Side-chain replacements in a nanobody directed at aldoketomutase

The binder covered a surface of Mycobacteriales aldoketomutase made up of the end of a helix, a glycine-rich turn, an acidic strand and neighboring loops. All structures and binding changes described here were computed from modelled interfaces, and none was measured.

Target sequence: MTVQESGAPTLLSLTALRVADLERSAEFYTRGCGFAHDKDLDTPTFRASIVRAGAAGLELVVPTGIEGETPHEHGNMFVKIVLNTDDVRERMADACRHGGVEEAPATELEAYGMVIGTVRDPDGYLVEFVQRG

Starting nanobody: QVQLQESGGGLVQPGGSLRLSCAASGYTSGPYTMNWVRQAPGEGREWVSGISWSSGYTYYADSVKGRFTIARDNVKNTLYLLMDSLKSDDTAVYYCARFSYDRSTRRVKDYWGQGTQVTVSS

Folding the sequences together gives this model.
């Protein structure tokens, strides 16, 4: 007898980020970080590009109209985006090729069996690349 | 305020070599990359090569790997692009660009030079 769990699980779908230049950010996350472009939205109050790494992704948003006139404020509460990859050094090279700025170089943390490095995206969001083993 | 000044462009025959320079001045309060970006007539900008300034790690477009070398001189605050085995498709205006993370605004900010023309023709 097989017991099958009913109902769909909750999945993280999108995290939305306000960005200054939609094309630059989309290039950074797709060509730089390996996300796939999903779709674009253009509404009276915002433009967006959705980019995905597997099922989860980012909604890159440029507000327009009155909200678009509000200055960008990053604050200090959103710390980082963490991406797993098979090759941190190669992925960071691609990210920096496509508009990123290396903050911390790829570093082996042997006590934890990891390689970790960080890159700032075009708007200053911190992206951490992690490779295990 | 960051300022970038390119030099070293010119006319060269296919198979020839050229060295571009970019003198940088000014300060920002965070990490940065220095880059070479080129634009051929009637085309968009194409990133060529970059270097993460503090770590010295270098990056190259596939179209120039093995032929171009990016280098830095930290004492003179100068970026170089050594171009060997030049081809006609390397003809472009070459821009020096600095992508800087500014810790005070928490944004990446671009600084661009005026460009230097490289023409590869026989």
């Amino acid at each position: 007898m097989t017991v099958q769990e009913s109902g769909a699980p909750t999945l993280l779908s999108l995290t939305a980020l306000r960005v200054a230049d939609l094309e630059r950010s989309a290039e950074f996350y797709t060509r730089g970080c390996g996300f796939a472009h999903d779709k674009d939205l253009d509404t009276p109050t915002f433009r967006a590009s959705i980019v995905r790494a597997g099922a989860a992704g980012l909604e890159l948003v440029v507000p327009t109209g009155i909200e678009g006139e509000t200055p960008h404020e990053h604050g200090n509460m959103f710390v980082k985006i963490v991406l797993n990859t098979d090759d941190v050094r190669e992925r960071m090279a691609d990210a920096c090729r496509h508009g990123g700025v290396e903050e911390a170089p790829a570093t082996e943390l042997e006590a934890y069996g990891m390689v970790i490095g960080t890159v700032r995206d075009p708007d200053g969001y911190l992206v951490e690349f992690v490779q295990r083993g | 305020q960051v300022q970038l000044q390119e030099s070293g462009g010119g006319l060269v025959q296919p198979g020839g070599s050229l060295r571009l320079s970019c003198a940088a001045s000014g300060y920002t309060s965070g990490p940065y990359t220095m880059n070479w970006v080129r634009q051929a007539p009637g085309e968009g900008r194409e990133w060529v090569s970059g270097i993460s300034w503090s770590s010295g790690y270098t990056y190259y477009a596939d179209s120039v790997k093995g032929r171009f070398t990016i280098a830095r001189d930290n004492v003179k605050n100068t970026l170089y692009l050594l171009m060997d085995s030049l081809k006609s498709d390397d003809t472009a205006v070459y821009y020096c660009a600095r992508f800087s993370y500014d810790r005070s605004t928490r944004r990446v900010k671009d600084y661009w030079g005026q460009g230097t023309q490289v023409t590869v023709s026989s």

Numbering is sequential along each chain and follows no antibody scheme. Each variant was built from, and compared with, the best design at that point, termed the incumbent.

The replacement D110Y, in CDR3, was predicted to enhance binding and was carried forward. The aspartate had formed a salt bridge with target R24. The tyrosine instead lay against target R24 and G99 and hydrogen-bonded to the G99 backbone. Glycine leaves its backbone accessible, so a ring carrying a hydroxyl may have suited this spot better than an exposed charge pair.

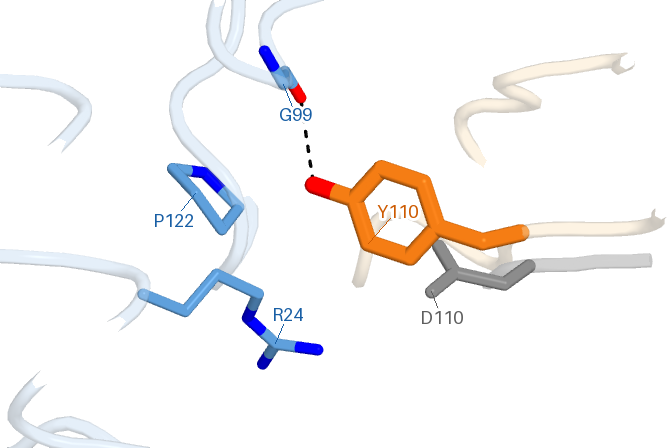
D110Y with target R24, G99 and P122, showing the old side chain in gray, the new in orange and target residues in blue. The close-ups each come from a single predicted structure, whose polar contacts are dashed; the text counts only contacts that most of the models share.

The CDR3 pair Y101R and Y110W was modelled as strongly affinity-reducing. No reliable pose emerged, and neither replacement could be singled out. Binder Y101 had rested on target R120 and G124, where an arginine might meet charge repulsion, while tryptophan lacks the hydroxyl of binder Y110.

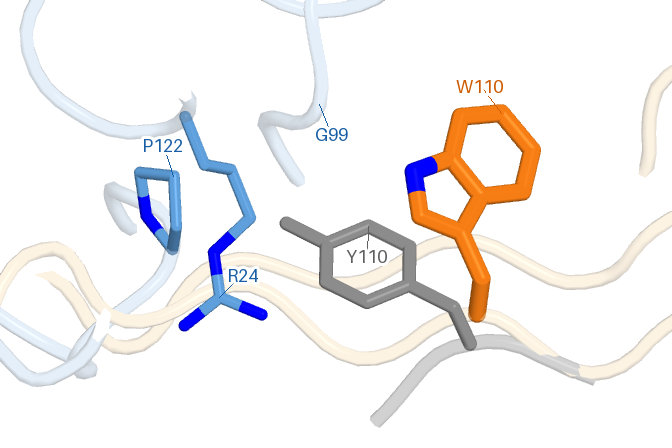
Y110W overlaid on the earlier design's pose, with target R24, G99 and P122.

Under P31G in CDR1, with R103S and R107N in CDR3, predicted affinity went down. Glycine only grazed target V101, on which proline had rested. Serine removed a positive charge near target R120 but found no stable partner, and asparagine traded the arginine's contacts with target H72 for a hydrogen bond to H74. Binder V108 also lost its backbone hydrogen bond to target P122. These losses probably outweighed any relief from repulsion.

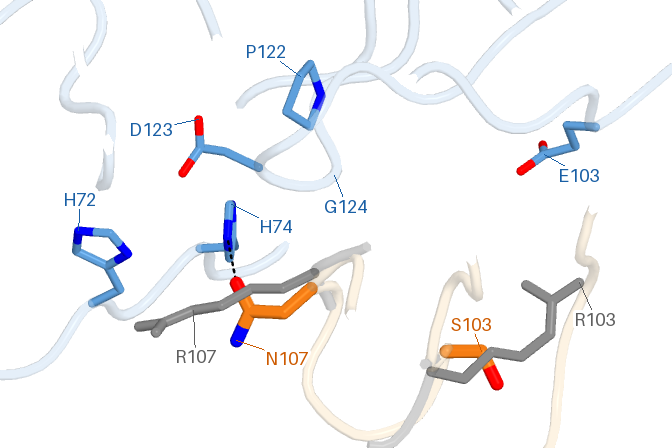
R107N and R103S with target H72, H74, E103 and P122.

The binder bearing P31K underperformed the incumbent in predicted binding. Lysine gave up the proline's contact with target V101 to lie along E103 and hydrogen-bond to its backbone. Binder S55 lost contact with target P105, and new CDR3 contacts apparently did not compensate.

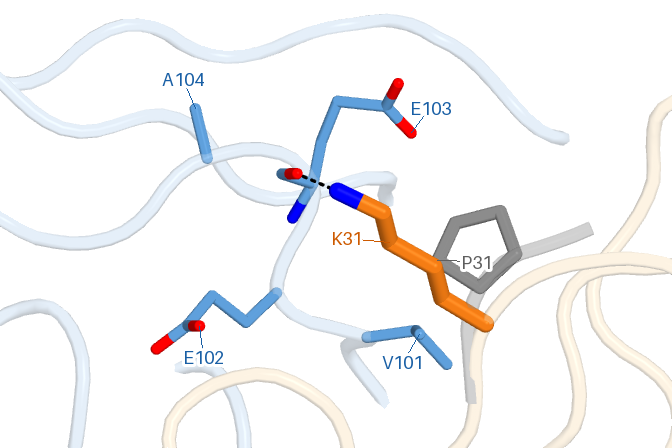
P31K with target V101, E102, E103 and A104.

With S52D, F99R and R107K, computed binding deteriorated sharply, and the binder could not be placed with confidence. In CDR2, S52 had hydrogen-bonded to target E102, which an aspartate would be expected to repel. In CDR3, F99 had covered target G99 and R107 had engaged target H72, so any of the three replacements could have contributed.

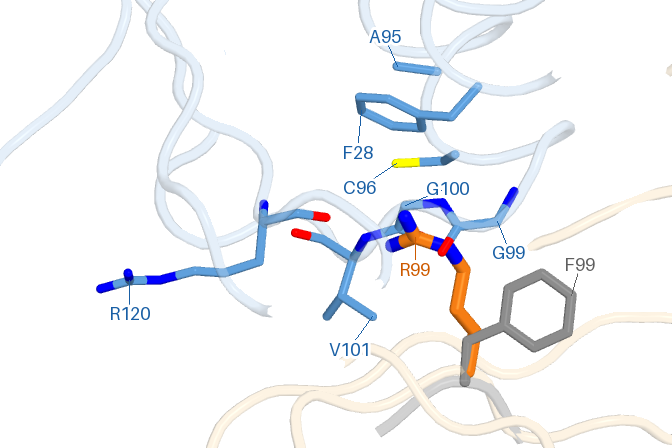
F99R overlaid on the earlier design's pose, with target C96, G99, G100 and V101.

The sequence containing S52R, Y59F and R107L was predicted to bind far more loosely and gave no dependable pose. Binder S52 and its CDR2 neighbor Y59 had hydrogen-bonded to target E102, and binder R107 to target H72. Phenylalanine and leucine side chains cannot form such bonds, and arginine may have been too large for position 52 despite its complementary charge.

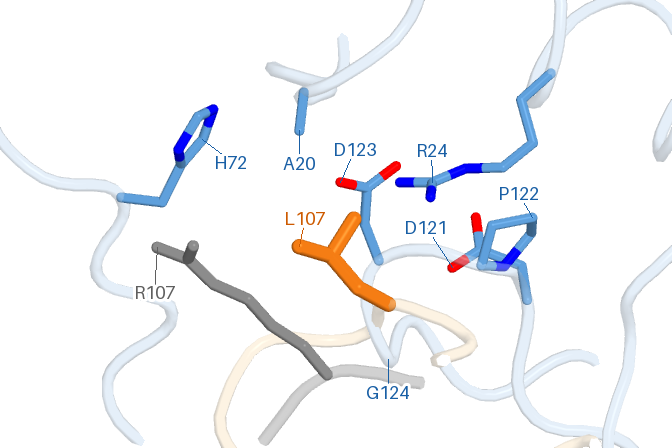
R107L overlaid on the earlier design's pose, with target R24, H72, P122 and D123.

For T33Y, in CDR1, the prediction was a large reduction in binding, with no trustworthy pose. Threonine had only brushed target G100, V101 and E102. The gap there was probably too small for an aromatic ring.

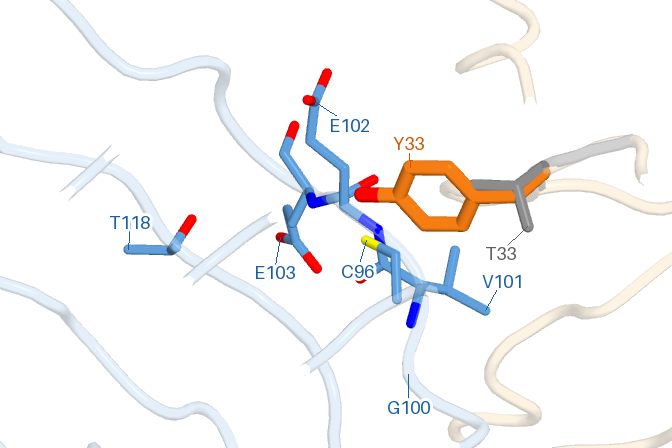
T33Y overlaid on the earlier design's pose, with target C96, G100, V101 and E102.

F99I was computed to be affinity-reducing. Isoleucine contacted target V101 in place of G99, and binder S52 and Y59 lost their hydrogen bonds to target E102. The flat ring may have fitted the glycine turn better than a branched side chain, helping to keep CDR2 aligned.

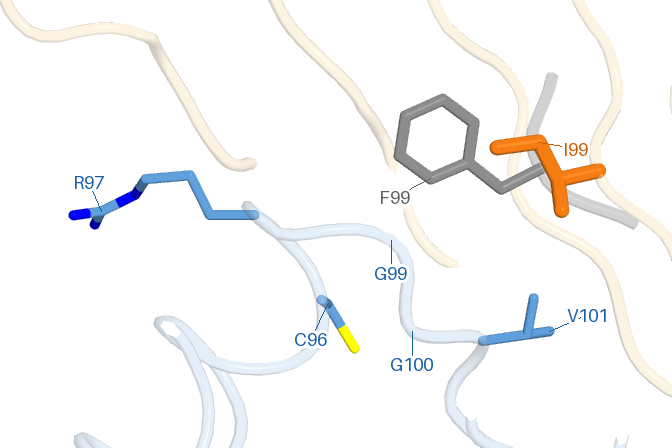
F99I with target C96, G99, G100 and V101.

Under T33N and V108M, predicted affinity went up, and both were retained. Asparagine reached target C96 and hydrogen-bonded to the G100 backbone. Methionine, in CDR3, kept the valine's contacts with target V101 and P122 and extended to D121 and D123, although the backbone hydrogen bond to P122 and some packing elsewhere were lost. Either the small amide or the longer, flexible side chain could have supplied the gain.

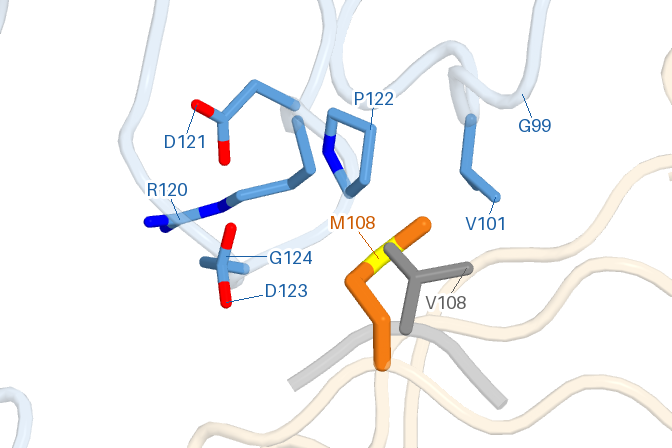
V108M with target V101, D121, P122 and D123.

The binder bearing N33I fell far short of the incumbent in modelled binding and had no reliable pose. An isoleucine side chain cannot reproduce the hydrogen bond to the backbone of target G100. Together with T33Y, this suggested that the position suited a compact polar residue.

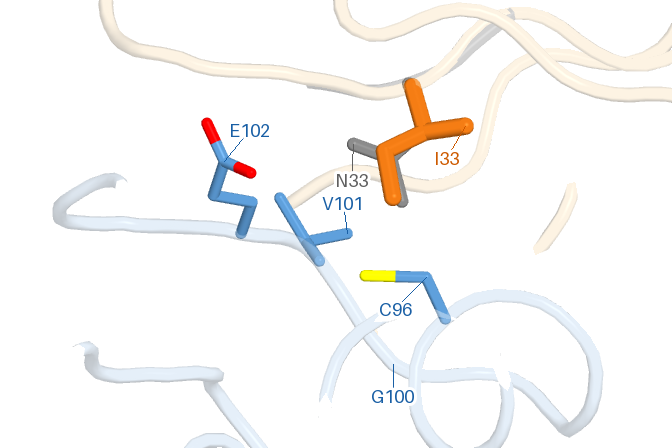
N33I overlaid on the earlier design's pose, with target C96, G100, V101 and E102.

With P31K and S100D, predicted binding deteriorated. Lysine again bonded to the backbone of target E103 at the expense of contact with V101, and binder M108 lost contact with target D121. Position 100 in CDR3 only skimmed target V101 before and after, so the contacts revealed little about the aspartate's role.

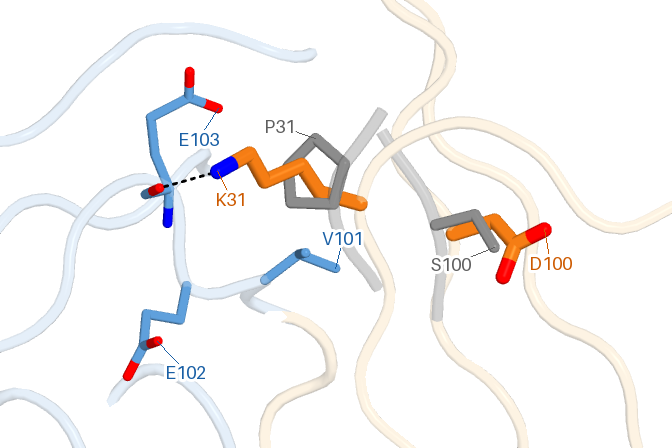
P31K and S100D with target V101, E102 and E103.

The sequence containing S55Y, Y101F and Y110N was expected to bind much more loosely, and its pose was uncertain. In CDR2, a bulky ring replaced a serine that had hydrogen-bonded to target E102. CDR3 lost both a hydroxyl near target R120 and a ring over target G99. The individual costs could not be separated.

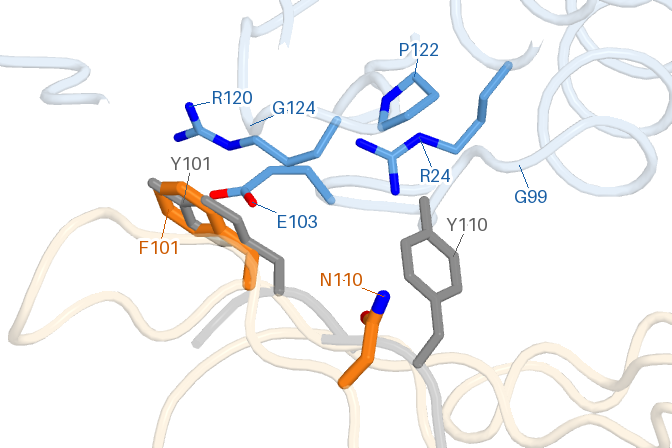
Y101F and Y110N with target R24, G99, R120 and G124.

For F99L with S100W, the prediction was reduced binding. Leucine still touched target G99 and added V101, while tryptophan, like the serine before it, hardly reached the target. Binder Y110 lost its hydrogen bond to the backbone of target G99, which suggested a shift in how CDR3 sat on the turn.

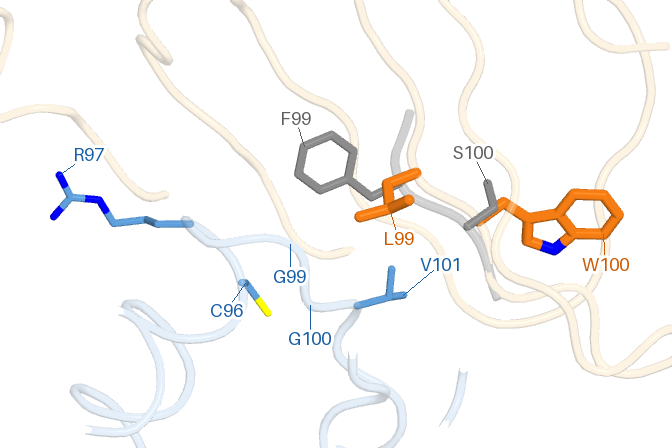
F99L and S100W with target C96, G99, G100 and V101.

The combination of P31K, S52A and Y57S was modelled as affinity-enhancing and became the incumbent. In CDR2, Y57 had scarcely reached target R89, whereas serine hydrogen-bonded to target E102, and alanine preserved the packing of position 52 against that glutamate. Lysine bonded to the backbone of target E103. Binder S55 regained target P105, and the hydrogen bond from binder N33 moved from the backbone of target G100 to that of E102. Because both earlier P31K variants had fared worse, the CDR2 replacements were the likelier source of the gain, although neither was tested alone.

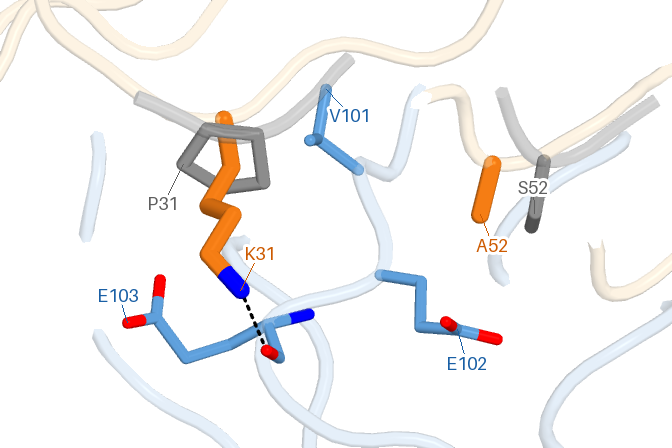
P31K and S52A with target V101, E102 and E103.

Under Y110T, computed affinity dropped steeply. Threonine made no lasting target contact, forfeiting both the packing and the backbone hydrogen bond at target G99, presumably because it was too short. Binder N33 recovered its bond to target G100, but this did not offset the loss.

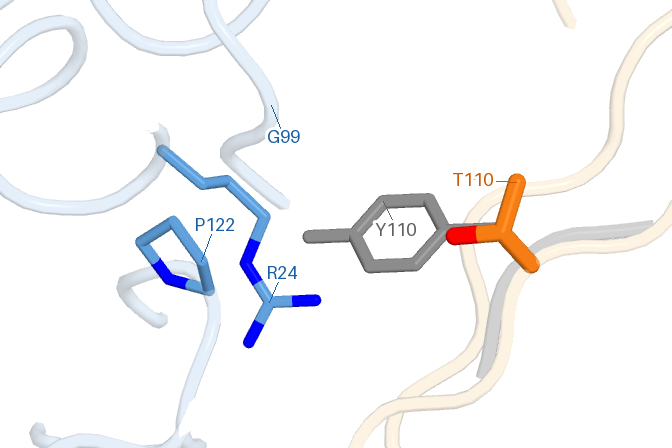
Y110T with target R24, G99 and P122.

The binder bearing N33E, Y59V and Y101W greatly underperformed the incumbent in predicted binding, and no pose could be trusted. Glutamate would bring a negative charge close to target E102. Valine would probably lose the tyrosine's reach across target M92, A93 and C96 along with its bond to E102, and tryptophan would add bulk beside target R120. Which mattered most was unresolved.

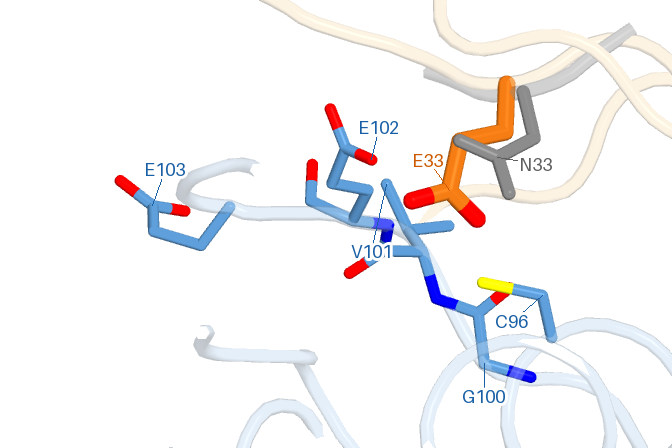
N33E overlaid on the earlier design's pose, with target C96, G100, V101 and E102.

With A52N, modelled binding deteriorated severely. Asparagine still lay against target E102, but binder N33 and S57 lost their hydrogen bonds to that residue, and binder S55 left target P105. The larger side chain appeared to crowd the network around the glutamate.

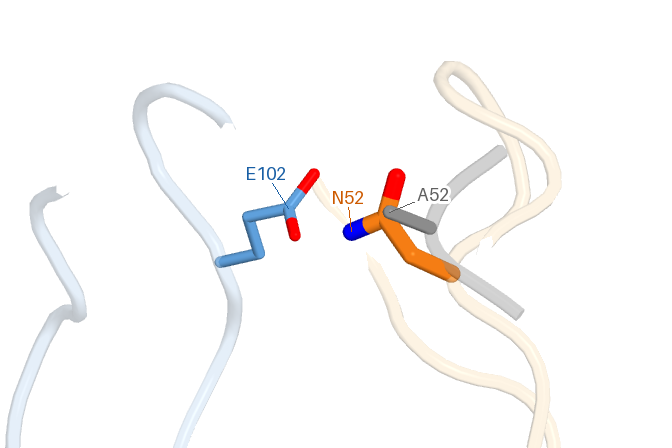
A52N with target E102.

The best design carried P31K, T33N, S52A, Y57S, V108M and D110Y. It was predicted to bind far better than the starting nanobody, through a confidently modelled interface.

Final sequence: QVQLQESGGGLVQPGGSLRLSCAASGYTSGKYNMNWVRQAPGEGREWVSGIAWSSGSTYYADSVKGRFTIARDNVKNTLYLLMDSLKSDDTAVYYCARFSYDRSTRRMKYYWGQGTQVTVSS

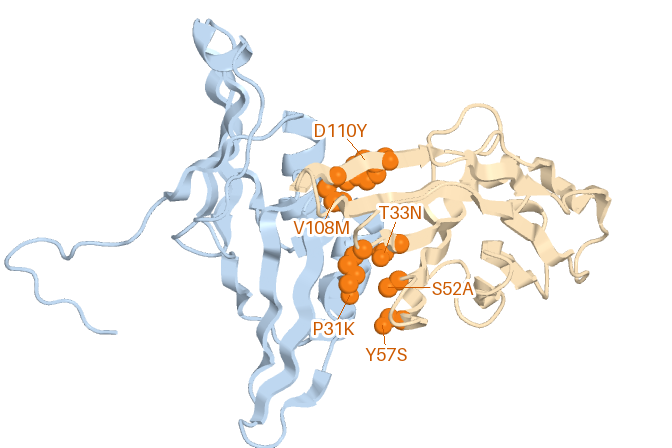
The final complex, with the target in pale blue, the binder in pale orange and side chains that differ from the start as orange spheres.

Overall, the predictions favored a binder that surrounded target E102 with neutral hydrogen-bonding groups: hydroxyls from binder S55, S57 and Y59, and a compact amide at binder position 33 for the backbone. A very small residue at binder position 52 appeared to leave room for this network. At target G99 they favored aromatic side chains, with binder F99 covering the turn and Y110 also bonding to its backbone. Around this core, binder W47 and Y59 covered the target helix, binder Y101 lay on target R120, the flexible binder M108 spanned target V101 and D121 to D123, and binder R106 and R107 hydrogen-bonded to the target loop bearing H72 and H74.

Single replacements argued against bulky or hydrophobic residues at binder position 33, a larger side chain at 52, and loss of the ring at 99 or 110. Lysine at 31 was unfavorable alone despite its place in the final design. Acidic residues near target E102 and replacements of binder Y59, Y101 or R107 also appeared best avoided, although that evidence came only from combined replacements.